Designing a minibinder against an SRPBCC family protein

The target is an SRPBCC family protein from Haliscomenobacter sp.

Target sequence: MDHQNPFPFVLSRLLPHSPAAVFAAWTEPQALAAWWGPASHQTLVQQLDLRPGGFFHYCHQGPDGAQLWGRFEYLDISAPAQLSFINAFSDENRGLVPAPFGMPWPTEMYNVLSLSTEENGHCRMTLQARAHHATPEEEANYLAMVGSMVQSFGQTFDRLEGYLGLGGSGIPGLR

Starting binder sequence: QNEAAKELLKRMLDRLEELIKENSDDGDNSSSPAPSRYYYNFFRQMLDDFLEEEEEEERRKRRR

A model of the two together, with the target as the first chain:
């Protein structure tokens, strides 16, 4: 494993919430069900076993019944400051499956979530990610797209901010 | 410029469209939406965003 592989994916937000509140939103089933995933989908938590080697297994279910299975495998858990995990495409039995893009793409992504305190008790939330065990072609495709992935993932962080702003009640924002 | 991303998006969309057609060609069974359709729309939006930015930039360059 390379010691100095940069993280091509970096997304950071300053949140008017404590690191502990943000960490809970990333690690509690009811929180993840409320914010993790596309706005058009409902996230179903199949399993959440918050320990090194444990899994968060989930499904984003669309209004027409389409199912997007995924999983985290937790690696390091240092509450409330850091969480690392392998996010992967999955089937309903928690197995690894190739990205459903019809092209070479990393099956697994190594993620590090870092939460630090800034002035006024606000949390600097930073998510870093890179391809995990990818072939050179898979990594090249990911790197070509990473800027777009960062931009798109900002919408997911908007959902997290909405969740935290409701005091963790899980009511989606009214429009 | 993100020319490499645009070219990859075009290729991904072509591949995803083929996958969607293959699933639909299996008959009169109402197609369960496959992940391919969601990801087609996802990547289509990214490509559309690139093209809109290019059109805006070209308009700015031509306006004097």
């Amino acid at each position: 494993m390379d010691h100095q592989n940069p993280f091509p994916f970096v997304l950071s937000r300053l949140l008017p919430h404590s690191p502990a509140a943000v960490f809970a939103a990333w690690t509690e089933p009811q929180a993840l069900a409320a914010w993790w995933g596309p706005a058009s989908h409902q996230t179903l938590v199949q399993q959440l076993d918050l320990r090194p080697g444990g899994f968060f297994h989930y499904c984003h279910q669309g209004p027409d019944g389409a199912q997007l299975w995924g999983r985290f495998e937790y690696l390091d858990i240092s509450a409330p400051a850091q969480l690392s995990f392998i996010n992967a495409f999955s089937d309903e039995n928690r197995g690894l499956v190739p990205a459903p893009f019809g092209m070479p793409w990393p099956t697994e992504m190594y993620n590090v979530l870092s939460l630090s305190t800034e002035e006024n008790g606000h949390c600097r939330m930073t998510l870093q990610a890179r391809a995990h065990h990818a072939t050179p072609e898979e990594e090249a495709n990911y790197l070509a797209m990473v800027g777009s992935m960062v931009q798109s993932f900002g919408q997911t962080f908007d959902r997290l901010e909405g969740y935290l702003g409701l005091g963790g009640s899980g009511i989606p924002g009214l429009r | 410029q993100n020319e490499a991303a645009k070219e990859l998006l075009k290729r991904m969309l072509d591949r995803l469209e083929e996958l969607i057609k293959e699933n639909s060609d299996d008959g009169d069974n109402s197609s369960s939406p496959a992940p391919s359709r969601y990801y087609y729309n996802f990547f289509r939006q990214m490509l559309d965003d690139f093209l809109e930015e290019e059109e805006e930039e070209e308009r700015r360059k031509r306006r004097r």

All structures and binding outcomes here are computed predictions, and none has been tested by experiment.

Our first reference is the starting binder, and we begin with A4→P, R15→M, F42→D and F43→M. On binder helix 1, A4 grazes target A144 and R15 rests on G102. On helix 2, F42 lies against target M149 and S152, and F43 against F101 and M145. Predicted engagement of the target falls sharply, and no reliable pose emerges. Proline can disrupt a helix and aspartate is costly to bury, so there are several suspects.

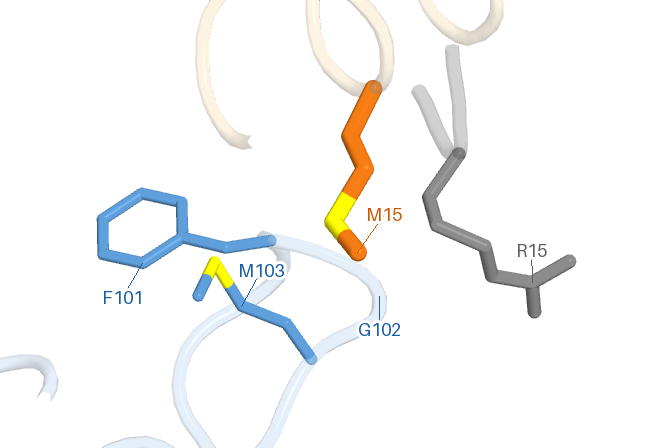
R15→M beside target F101, G102 and M103, with the old side chain gray, the new one orange and target residues blue. Throughout, dashed lines are the polar contacts of just the one model drawn; a bond that most other predictions lack is treated as absent in the text.

Next come A4→M, R15→M, F43→V and M46→H. The first three sites are familiar, and binder M46 sits against target S148 and M149. The combination is predicted to be very unfavorable for binding, and its placement is uncertain. A smaller side chain at 43 and a more polar one at 46 may both cover the target's methionines less well.

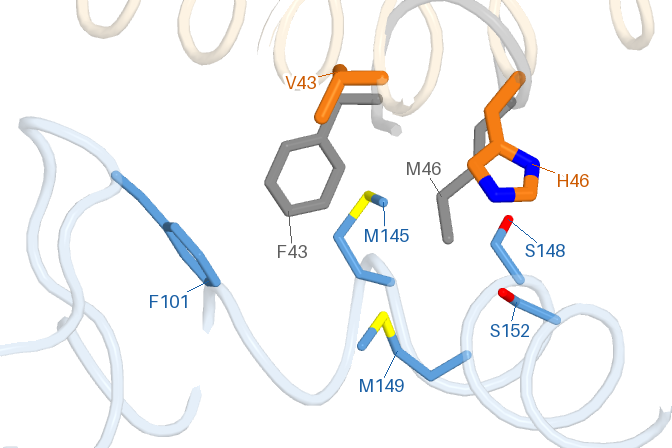
M46→H and F43→V, overlaid on the earlier design's pose, near target F101, M145, S148 and M149.

Now take R11→F alone, where the helix 1 arginine leans on target M103. Carrying it, the binder is probably weaker than the reference. The ring hardly reaches M103, although binder Y39 picks up target F89. A hydrophobic group presumably earns little if it finds no surface to cover.

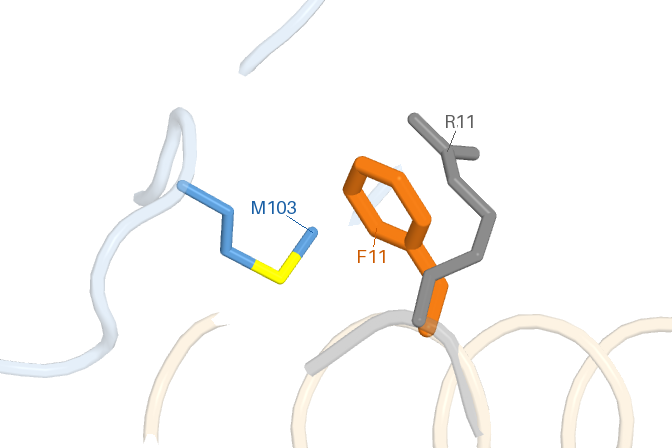
R11→F beside target M103.

P35→V changes a helix 2 proline that touches target L68. This likely favors complex formation, and the variant becomes the reference. Valine keeps L68 and adds target P100, while binder Y39 now reaches L68 too. A compact, branched hydrophobe seems to fill the space between these nonpolar residues well.

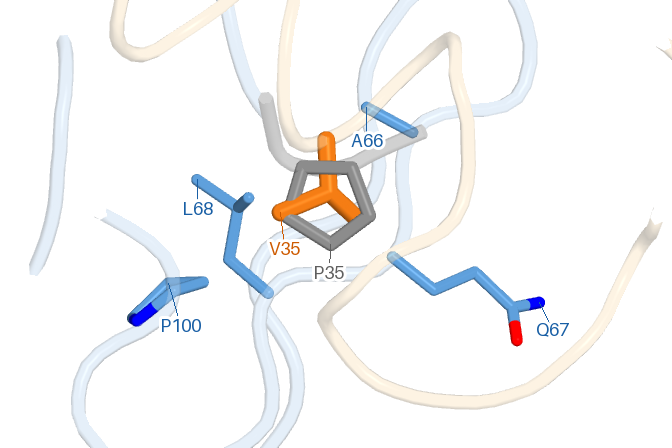
P35→V with target A66, Q67, L68 and P100.

The following variant combines Q1→F, M12→Y, L16→V and M46→N. Binder Q1 brushes target A144, M12 lies on F101 and M103, L16 on F101, and M46 on S148 and M149. Modelled engagement drops steeply, leaving no dependable pose. Shortening L16 and putting polar groups at 12 and 46 could each spoil hydrophobic packing, but we can't separate their effects.

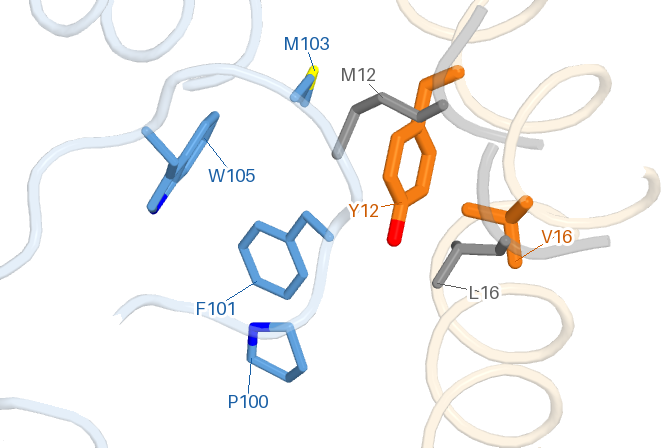
M12→Y and L16→V near target P100, F101, M103 and W105.

Y38→F removes the hydroxyl from a helix 2 tyrosine nestled against target P38, H41 and L68. The mutation is predicted to be neutral for binding, so we keep tyrosine. Phenylalanine meets the same partners, which suggests that the ring does the work.

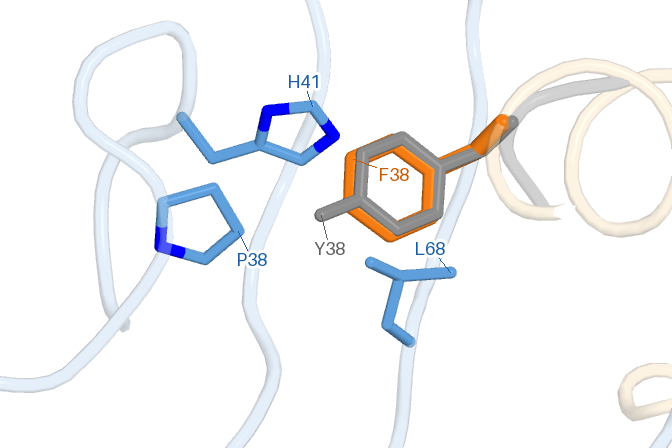
Y38→F against target P38, H41 and L68.

With R11→D, we reverse the charge of the binder residue next to target M103. This binder is probably no different in strength from the reference, which stays. Aspartate makes no lasting contact, so the arginine's touch appears dispensable. The earlier setback with phenylalanine therefore seems to reflect something about that side chain, which the contacts don't explain.

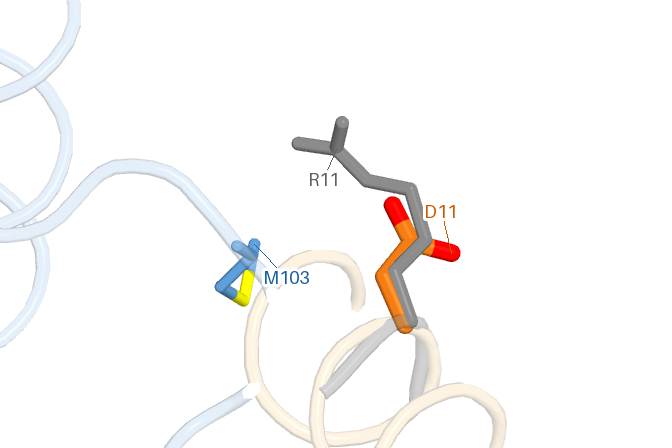
R11→D near target M103.

L8→M alters a helix 1 leucine that contacts target M103, N141 and M145. It likely leaves complex formation unaffected, and is not retained. Methionine reaches the same residues, as we might expect from a flexible hydrophobe of similar size.

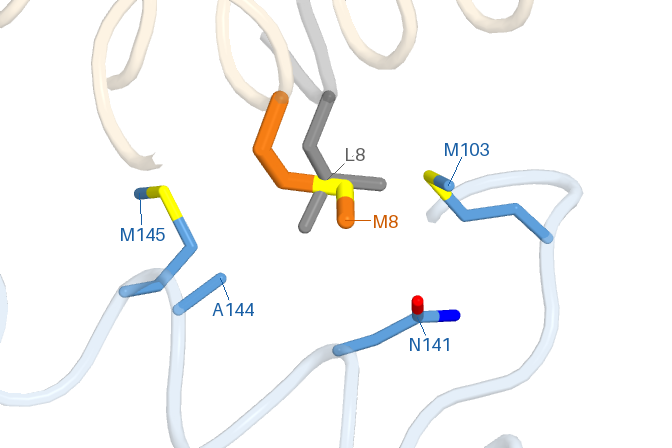
L8→M among target M103, N141, A144 and M145.

Consider L8→V, M12→F, D28→G and D49→Q together. Binder L8 touches target M103, N141 and M145, and M12 touches F101 and M103. Neither D28, in the loop, nor D49, on helix 2, has a steady partner. Predicted engagement intensifies, and all four mutations pass into the new reference. F12 keeps the methionine's partners and adds target W105 and N141, while V8 gives up M103. G28 and Q49 remain out of contact. Perhaps the smaller valine makes room for a ring that suits this aromatic patch, though removing two negative charges could also matter.

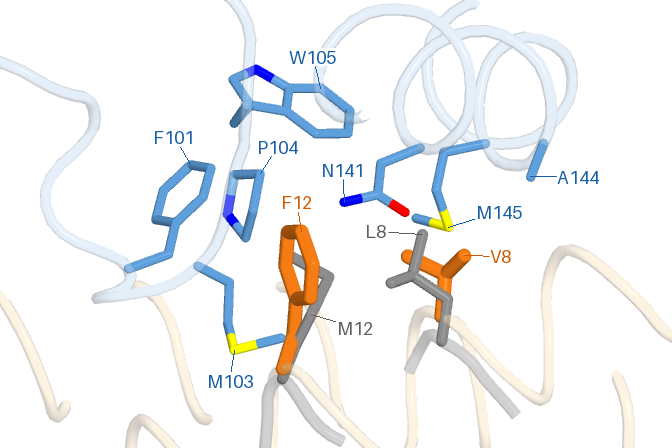
M12→F and L8→V with target F101, M103, W105, N141 and M145.

We turn to A5→K, R15→K, V35→W and R37→K. In this reference, binder A5 skims target A144 and M145, and R15 lies along G102 and M103, hydrogen bonding to the G102 backbone. V35 touches target L68 and P100, and R37 just reaches D64. The set is computed to be unfavorable for binding. K5 gains a hydrogen bond to target S148, but K15 loses the backbone bond and K37 has no steady contact. W35 leaves P100 and spreads over target H41, H60, A66, Q67 and L68, hydrogen bonding to the A66 backbone. Meanwhile, binder A34 loses target A66 and binder Y38 loses L68. The bulky ring may be crowding out its neighbors, so new contacts need not mean a better fit.

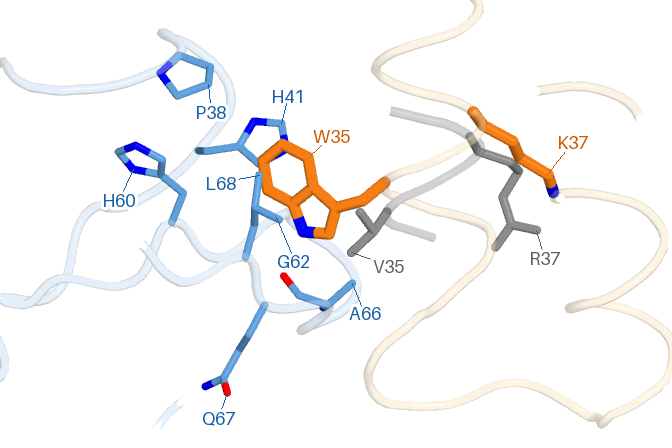
V35→W and R37→K near target H41, H60, A66, Q67 and L68.

Another variant carries F12→L, A34→V, Y39→I and F43→M. Binder F12 sits among target F101, M103, W105 and N141, and A34 against D64 and A66. Y39 covers target L68, P100 and F101, and F43 covers F101 and M145. The result is probably a far weaker binder, and it cannot be placed with confidence. The rings around target F101 have all been replaced, so hydrophobicity without their size and shape may be insufficient.

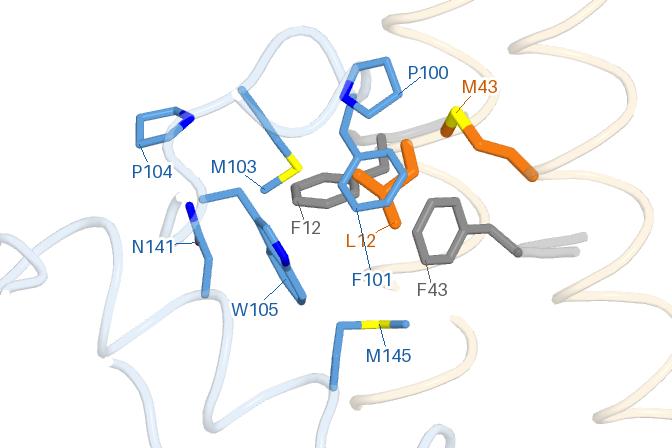
F12→L and F43→M around target F101, M103, W105 and M145.

Then we have A5→M, F12→Q, L16→M and F43→D. Binder A5 lies at the edge of target A144 and M145, while F12, L16 and F43 converge on F101. These mutations likely disfavor complex formation strongly, and no trustworthy pose is found. Burying an amide and a carboxylate against nonpolar side chains would mean stripping away their water with little in return.

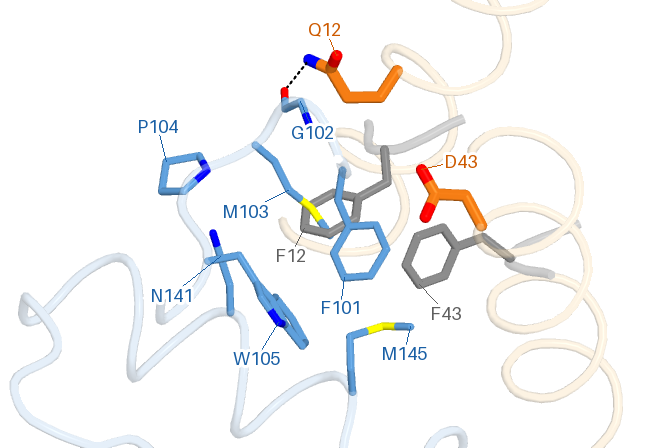
F12→Q and F43→D near target F101, M103, W105 and M145.

Now look at R15→I, A34→S, F43→L and E53→Q. Binder R15 bonds to the backbone of target G102, A34 touches D64 and A66, F43 spans F101 and M145, and E53 has no stable partner. Predicted engagement wanes markedly. I15 still lies on target G102 and M103 but cannot form that bond, S34 keeps only A66, and Q53 stays clear. L43 loses target F101 and scarcely meets M145. Binder F12 also lets go of N141, and F42 of M149, suggesting that the packing loosens across both helices.

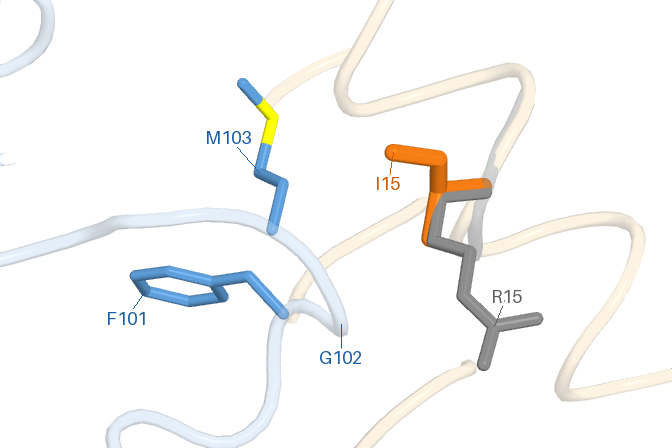
R15→I beside target F101, G102 and M103.

In the next variant we find A5→K, Y38→F, F42→Y and F43→L. Binder A5 is barely in contact with target A144 and M145, and Y38 rests on P38, H41 and L68. F42 covers target M149 and S152, and F43 covers F101 and M145. Together the mutations are predicted to be highly unfavorable for binding. K5 settles on target A144, and F38 keeps its partners. Y42 hydrogen bonds to target S152 but loses M149, and L43 again misses F101. Since Y38→F was neutral alone, the lost packing at 42 and 43 is a plausible cause, despite small gains elsewhere.

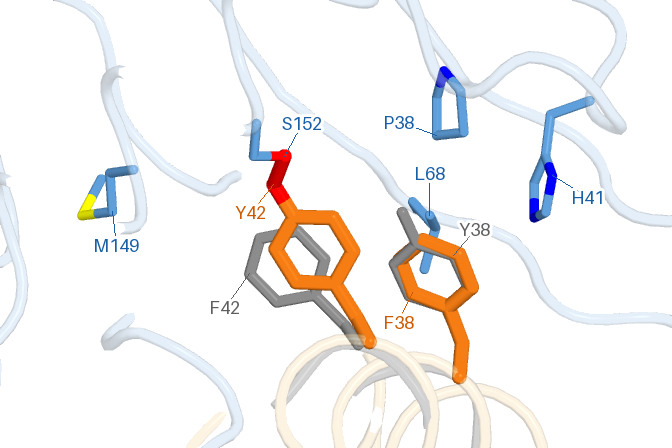
Y38→F and F42→Y with target P38, H41, L68, M149 and S152.

S36→Y puts a ring on helix 2 where serine has no steady target contact. The binder is probably about as strong as the reference, and serine stays. Tyrosine does reach target P100, but this apparently peripheral contact brings no clear gain.

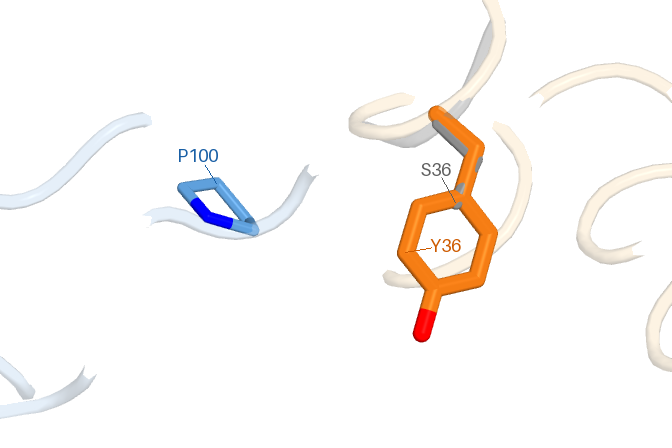
S36→Y beside target P100.

S30→P changes a binder loop residue that also lacks a steady partner. It likely makes no difference to complex formation, and we leave it behind. Proline is equally out of contact, and any stiffening of the loop seems unimportant.

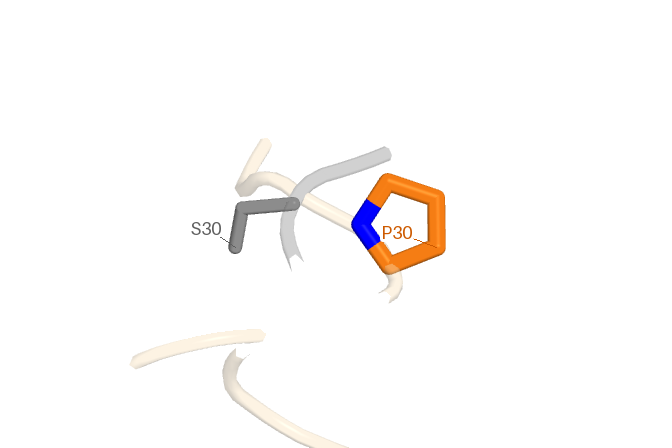
S30→P, with no target residue close enough to be drawn.

Y39→L replaces the helix 2 ring lying across target L68, P100 and F101. Modelled engagement weakens. Leucine holds P100 and F101 but loses L68, and binder F12 slips off target N141. Because this is a single mutation, it is good evidence that the tyrosine matters, probably through its reach and broad face.

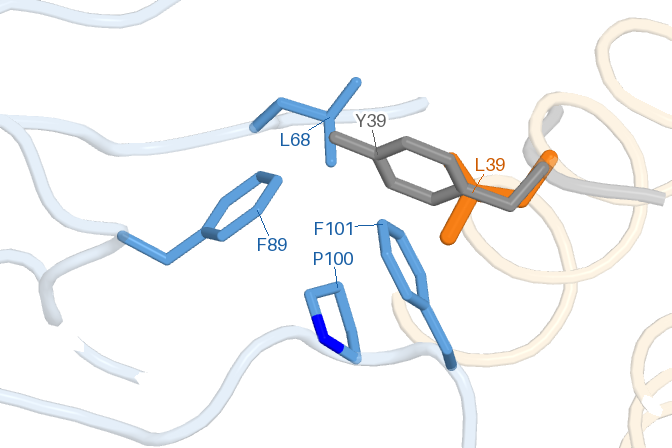
Y39→L among target L68, F89, P100 and F101.

Here are L19→I, A34→E, V35→F and Y38→F. Binder L19 lightly touches target P100, F101 and G102, and A34 sits on D64 and A66. V35 meets target L68 and P100, and Y38 meets P38, H41 and L68. The combination is predicted to be unfavorable for binding. I19 remains marginal, while E34 touches target G62 and A66 and brings its negative charge close to D64. F35, like the earlier tryptophan, abandons target P100 for the surface around H60, and binder residue 38 again loses L68. Charge repulsion and crowding are both reasonable explanations.

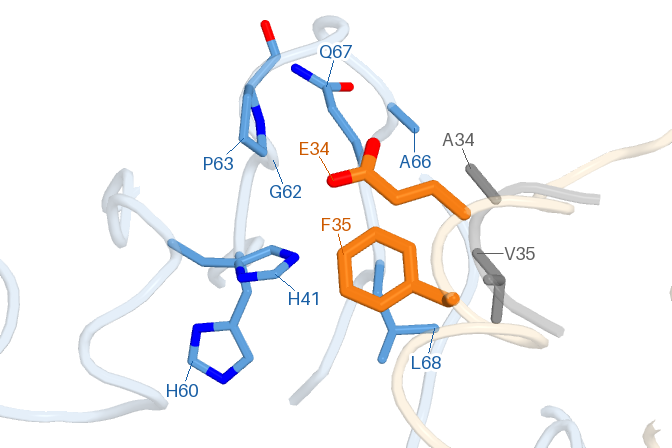
V35→F and A34→E near target H41, H60, G62, A66 and L68.

E55→A removes a charge from helix 2 at a position with no steady target contact. This binder is probably no stronger or weaker than the reference, which stands. Alanine makes no contact either, consistent with a site outside the interface.

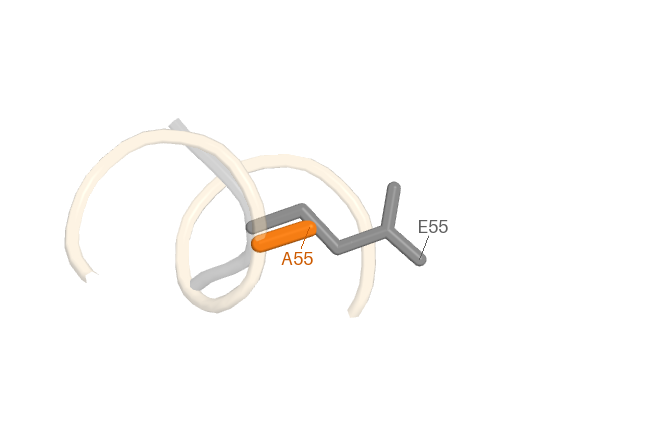
E55→A, with no target residue near enough to be shown.

The best design overall thus carries P35→V together with L8→V, M12→F, D28→G and D49→Q. It is predicted to bind far better than the starting binder, and its interface is modelled with confidence.

Final binder sequence: QNEAAKEVLKRFLDRLEELIKENSDDGGNSSSPAVSRYYYNFFRQMLDQFLEEEEEEERRKRRR

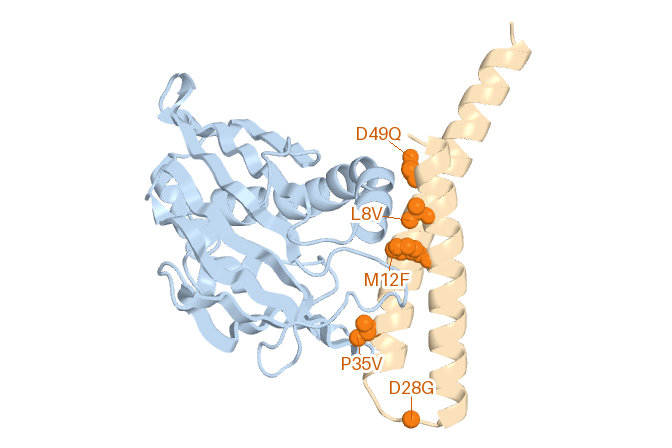
The whole final complex, with the target pale blue, the binder pale orange and side chains that differ from the start as orange spheres.

So what does this target want? The predictions favor a largely hydrophobic face built from both binder helices. Around target F101, they favor rings at binder positions 12, 39 and 43, supported by L16. Y39 has the most direct evidence. Every variant that replaces F43 fares much worse, though always with other mutations present. Binder V8, L9, F42 and M46 supply nonpolar cover for target M145 and M149, and R15 offers a hydrogen bond to the G102 backbone.

Near target L68, the predictions favor a compact valine at binder position 35, a tyrosine or phenylalanine at 38, and probably a small, uncharged residue at 34. They argue against phenylalanine at 11 and, more tentatively, against bulky rings at 35, an acid beside target D64, and smaller or more polar replacements for the central rings.